Designing a minibinder against a Serratia Immunity 22 family protein

How can a small helical protein grip a surface that mixes acidic loops with exposed aromatic rings? It has to cover the greasy patches without stranding nearby carboxylates away from water or a polar partner. That is the problem posed by this site on an Immunity 22 family protein from Serratia. Every structure and outcome here reflects a computed view of the interface, and none is a laboratory measurement.

The target sequence is: MEHMSEFSEHVIKYGVGDIIATGYIDSDTPPVFHPMYDRVYFISGEVIFEFYIDDDGVVNSHLVENISPWFEVDVDDQFSVMSIYSQAFKTEREVKIIAVNYSEEPFSVFIVSYKDGDHENSLYLEPKSFFGFLIS

The 63-residue binder starts as: SVDVIAKMAIKKAKAAYKDGNIARLEILYDQLSDIKSQYTDPDDRQELQDALDFIEDLIEELQ

Each mutant is compared with the parent sequence, the best design up to that point. All replacements are in the binder, as is any residue not identified as the target's.

1. What does K12R do to a helix 1 lysine that lies against target M36, pairs with target D38 and hydrogen-bonds to the backbone of target F130? Predicted affinity is far lower. Arginine keeps the salt bridge and reaches target F131, but loses the backbone bond. Its broad, flat tip probably fits this spot poorly despite having the same charge.

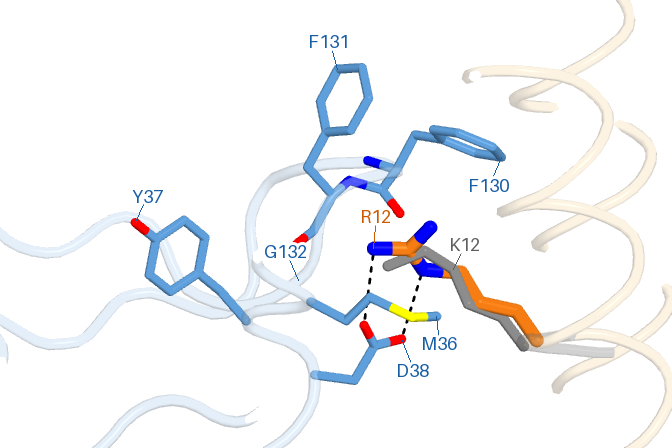
K12R near target M36, D38, F130 and F131, with the old side chain gray, the new one orange and target residues blue. Each close-up shows one of several predicted models, with close polar atoms joined by dashes; the text follows the consensus of the predictions, so the two can differ.

2. What follows from K11L/R24Y, when K11 bonds to target D74 and the E72 backbone, and R24 in helix 2 pairs with target D38? Predicted affinity is essentially unchanged, and the parent sequence stays. Leucine drops lysine's polar links but preserves its packing against target Y24, M36 and F71, while the new tyrosine hydrogen-bonds to target D38. These contacts may offset the missing salt bridges.

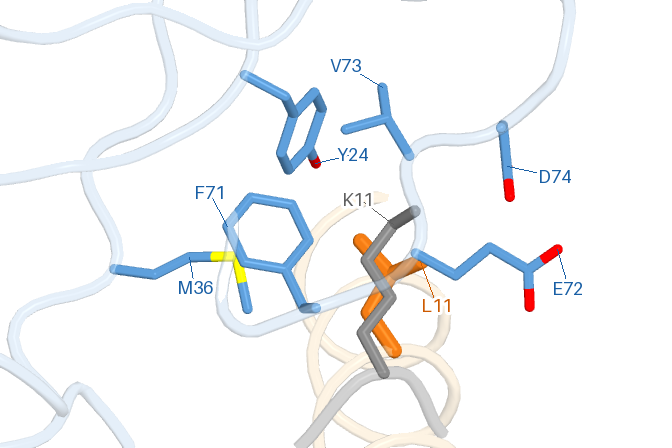
K11L beside target Y24, M36, F71 and D74.

3. How does M8Q/A9G fare in helix 1, where M8 touches target H34, F130 and F131, and A9 meets that same F130? The modelled interface improves, and this becomes the parent sequence. Glutamine lies against target Y24 and M36 instead, while glycine hardly reaches target F130. A slender polar side chain may suit that neighborhood, though either replacement could be responsible.

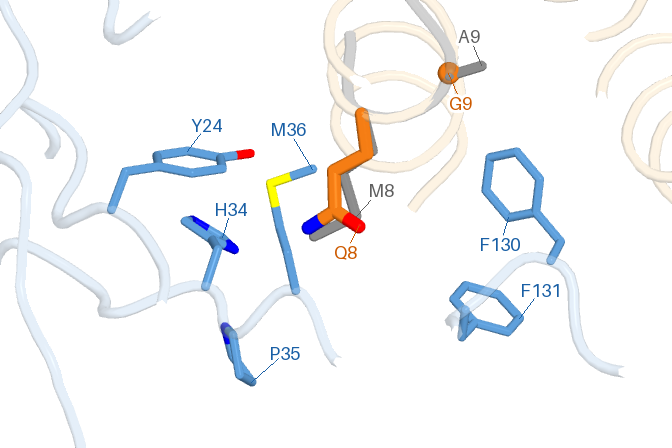
M8Q/A9G among target Y24, H34, M36 and F130.

4. What comes of K7Y, at a helix 1 lysine that rests on target Y24 and pairs with target D74 and D77? The mutant is predicted to bind worse. Tyrosine hydrogen-bonds to both aspartates, but K11 loses its packing against target Y24 and M36. A neutral hydroxyl is probably a weak substitute for a positive charge here.

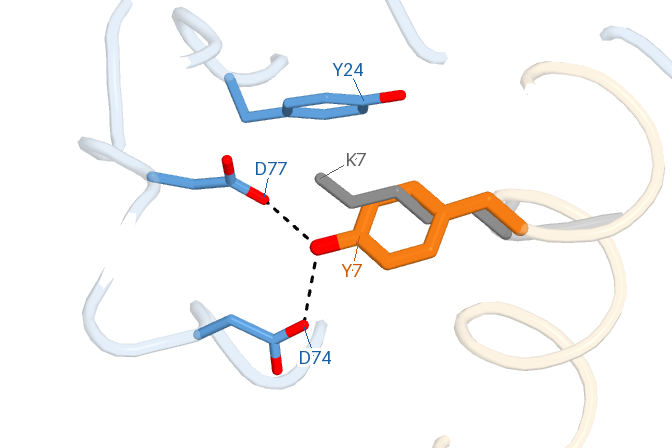
K7Y with target Y24, D74 and D77.

5. Q8 and K11 both touch target Y24 and M36, so what does Q8F/K11R bring? It is computed to be strongly unfavorable. Phenylalanine adds target H34, F130 and F131, and arginine adds a salt bridge to target D77, yet K7 and K14 each lose one and A15 leaves target W70. The larger pair may shift helix 1 at its neighbors' expense.

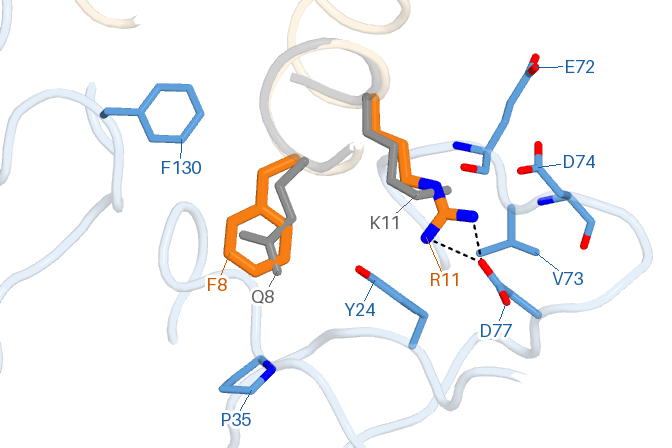
Q8F/K11R near target Y24, D74, D77 and F130.

6. What about K11R/A23S, which again replaces the lysine bonded to target E72 and D74, along with a helix 2 alanine grazing target D55? Predicted affinity is lower. Serine adds little, and arginine gains target D77 while leaving target Y24 and M36. K7, K14 and A15 lose the same contacts as in the previous mutant, which suggests, without proving, that arginine causes the disturbance.

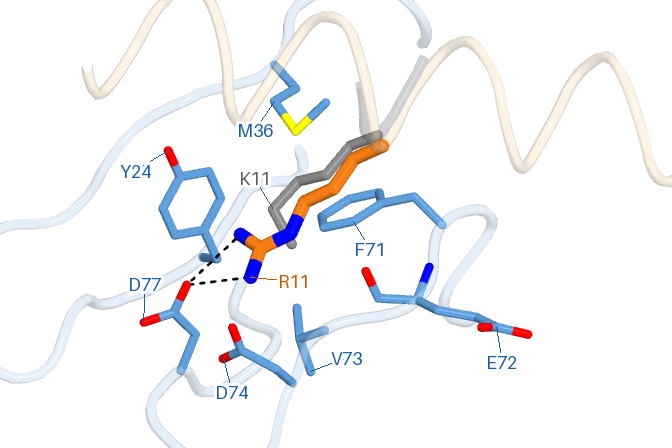
K11R beside target Y24, M36, E72, D74 and D77.

7. How does Q8V/K14Y compare, given Q8's contact with target Y24 and M36 and K14's salt bridge to target E72? It is a much poorer predicted binder. Valine touches target F130 and F131 instead, tyrosine merely leans on target E72, and L28 parts from target F130. Both the relocated packing and the lost charge could contribute.

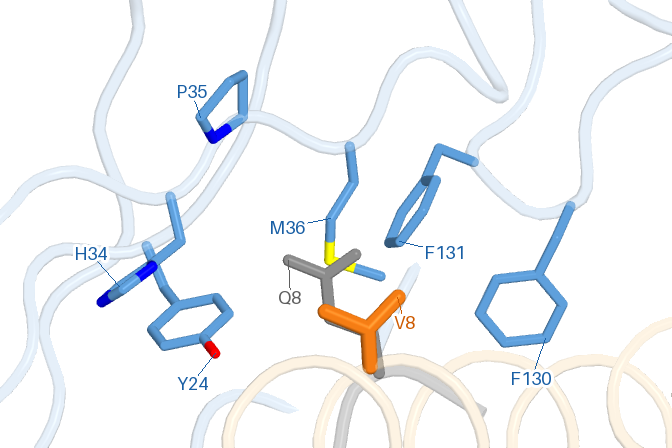
Q8V among target Y24, M36, F130 and F131.

8. What happens with K12A/L32M, which changes the lysine bonded to target D38 and F130 and a helix 2 leucine resting on that phenylalanine? The mutant is predicted to bind about as well, and is not kept. Alanine scarcely reaches the target, and methionine maintains leucine's contact. New interactions elsewhere, including a salt bridge from D19 to target R39, may compensate for the lysine.

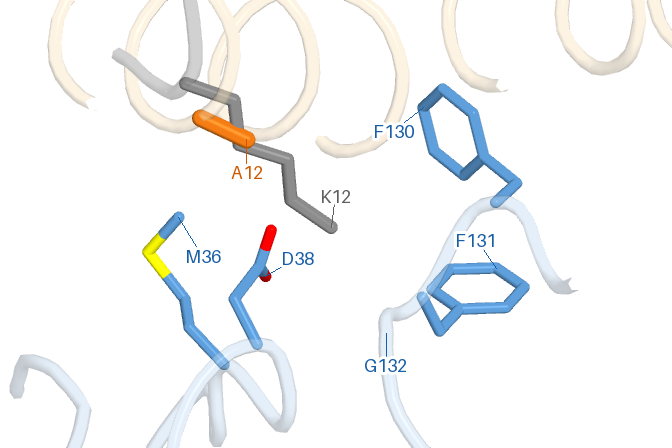
K12A near target M36, D38 and F130.

9. Where does K12W/I27R lead, replacing that same partner of target D38 and a helix 2 isoleucine touching target F107? The modelled interface deteriorates sharply. Tryptophan spreads across target M36, D38, W70, F130 and F131 without lysine's polar bonds, while arginine bonds to the backbone of target D55. Covering a carboxylate with a large neutral ring may be costly.

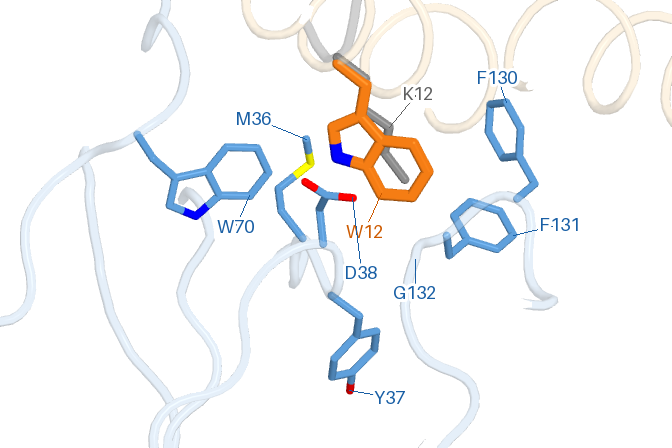
K12W among target M36, D38, W70, F130 and F131.

10. What is the effect of A23R, where alanine only brushes target D55? The mutant is predicted to bind better and becomes the parent sequence. Arginine forms a salt bridge with target D56, probably because it is long enough to reach this acidic loop. In helix 1, K11 also gains a salt bridge to target D77 and a backbone-to-backbone hydrogen bond with target E72.

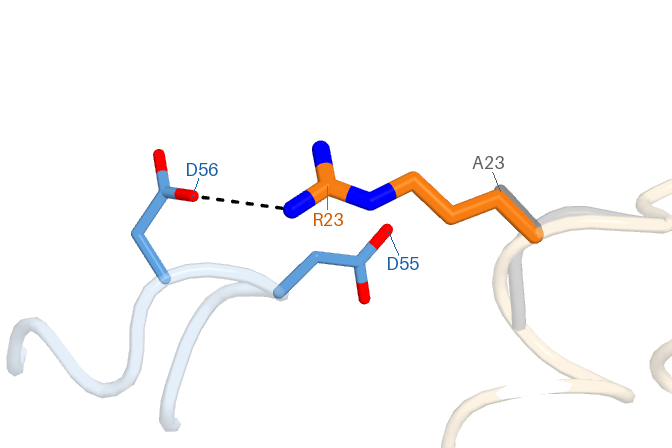
A23R beside target D55 and D56, with the old binder laid onto the new pose.

11. V2 in helix 1 has no lasting target contact, and I35 in helix 2 sits against target F130 and F131, so how does V2A/I35V fare? It is computed to be favorable, and both replacements join the parent sequence. Valine touches the same rings, alanine remains unengaged, and K12 gains packing against target D38. These small differences do not clearly explain the gain.

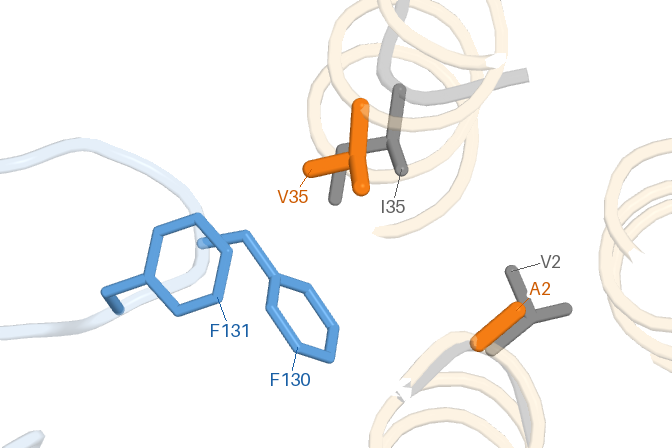
V2A/I35V, shown with target F130 and F131.

12. What does Q8L/L32K do, when Q8 lies against target Y24 and M36 and L32 against target F130? Predicted affinity is far lower. No reliable binding arrangement emerges, so there are no new contacts to interpret. Placing a charge against the aromatic patch is one plausible cause, and losing glutamine's polar tip is another.

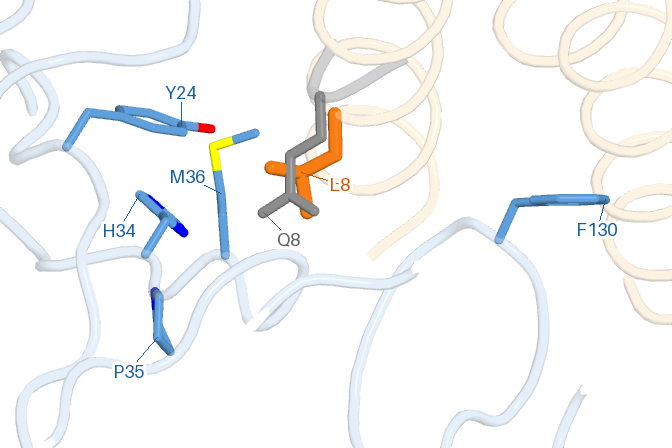
Q8L near target Y24, H34, M36 and F130.

13. What follows from R23A, now that arginine lies along target D55 and pairs with target D56? The reversion is computed to be unfavorable. Alanine still touches target D55, but the salt bridge is gone, as are the bonds K11 gained in mutant 10. This supports the idea that R23 helps set the pose of both helices.

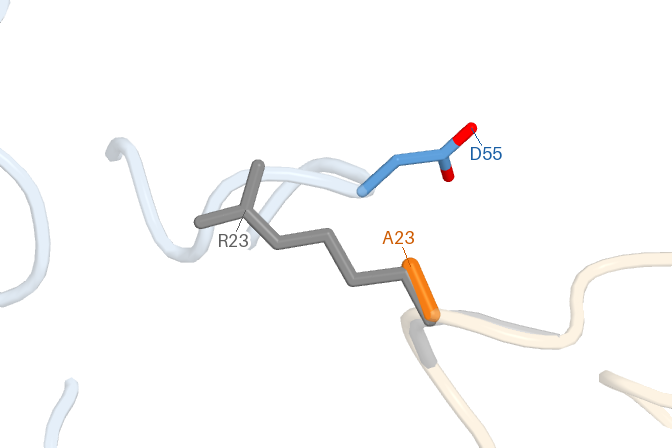
R23A beside target D55, with the old binder overlaid on the new pose.

14. How does Q8H/L32F do, putting rings where glutamine meets target Y24 and M36 and leucine meets target F130? It is predicted to bind much worse. Those contacts persist, and histidine adds a hydrogen bond to target Y24 and packing against target F130. The contacts do not account for the result, although rigid rings may be harder to accommodate.

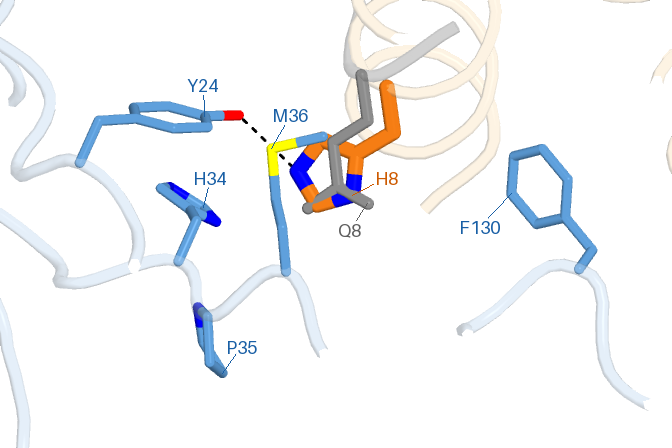
Q8H among target Y24, M36 and F130.

15. What comes of I27V/L58K, with I27 now touching target D55 and L58 in helix 3 making no regular contact? The modelled interface deteriorates. Valine nearly loses target D55, lysine finds no target partner, and K11, K12 and A15 each shed an interaction. Reduced packing at position 27 or an effect of K58 on the binder's fold could be responsible.

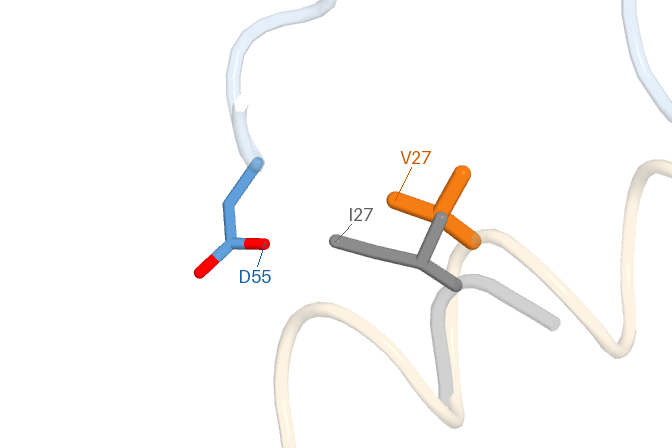
I27V next to target D55.

16. K12 pairs with target D38 and K14 now pairs with target D74, so what does K12L/K14Q bring? The result is a far poorer predicted binder. Leucine touches target M36, D38 and W70 without polar bonds, and glutamine only skims target E72. Removing positive charge from this acidic face probably costs more than K7's regained salt bridges return.

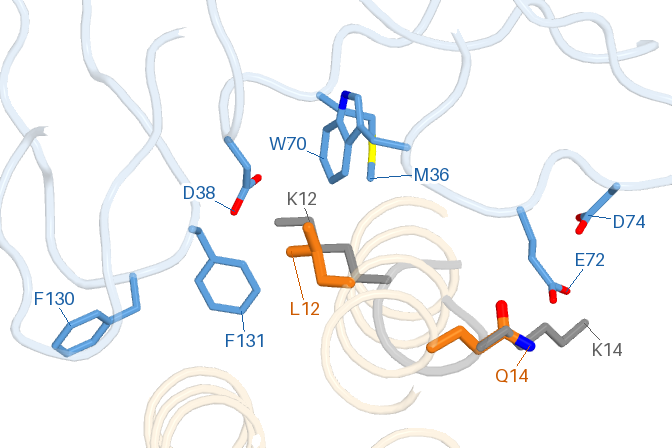
K12L/K14Q near target M36, D38, W70, E72 and D74.

17. What happens with I5W/K18Y at opposite ends of helix 1, where I5 meets target F130 and F131 and K18 pairs with target E72? Predicted affinity is lower. Tryptophan keeps isoleucine's partners, but tyrosine makes no stable contact, and K14 loses its salt bridge to target D74. The lost charge pairs are a likely cause, though tryptophan's bulk may also matter.

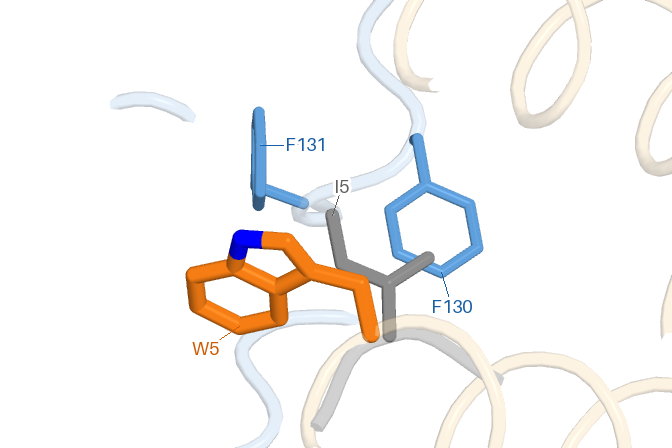
I5W with target F130 and F131.

18. How does R23Y compare, replacing the arginine that engages target D55 and D56? It is predicted to bind worse. Tyrosine hardly meets target D55 and cannot form the salt bridge, and K11 again loses its link to target D77. Together with the alanine result, this suggests that position 23 benefits from charge more than from size.

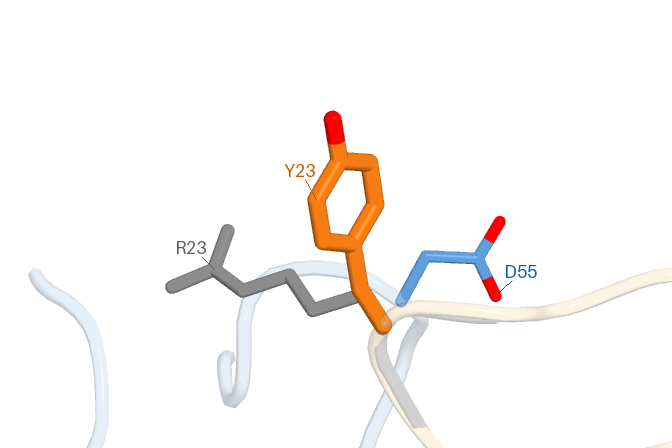
R23Y beside target D55, with the old binder superposed on the new pose.

The best design is mutant 11, which carries V2A/M8Q/A9G/A23R/I35V. It has a confidently modelled interface and is predicted to bind far better than the start.

Its sequence is: SADVIAKQGIKKAKAAYKDGNIRRLEILYDQLSDVKSQYTDPDDRQELQDALDFIEDLIEELQ

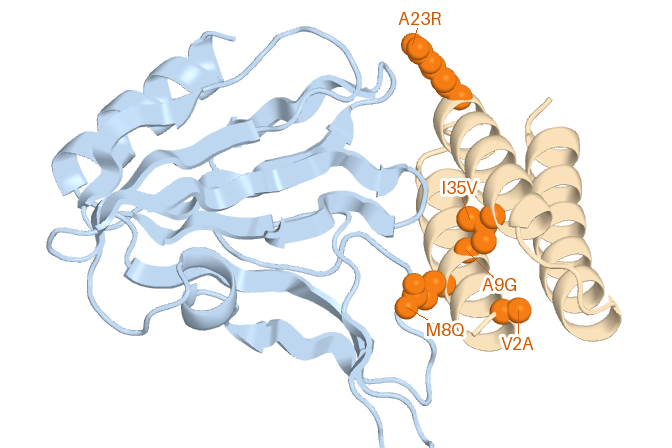
The whole final complex, with the target pale blue, the binder pale orange and side chains that differ from the start as orange spheres.

What does this target want from a binder? The predictions favor positive charges facing its acidic loops and modest aliphatic side chains over its aromatic patch. On helix 1, K11, K14 and K18 engage the loop bearing target E72, D74 and D77, while K12 links target D38 to the backbone of target F130. On helix 2, R23 and R24 pair with target D56 and D55, and R23 is the only gain isolated by a single replacement. I5, L28, Q31, L32 and V35 surround target F130, and glutamine is the favored choice at position 8, against target Y24 and M36.

The predictions disfavor tyrosine at positions 7 and 23, and arginine at 12 and possibly 11. Tryptophan or leucine at 12, and branched or aromatic residues at 8, also fare badly, although each appears only alongside another replacement. Not every salt bridge looks essential, since pairs containing A12 or L11 hold level. Above all, the predictions caution against adding bulk just to gain contacts, and favor long, flexible, positively charged side chains where a carboxylate is within reach.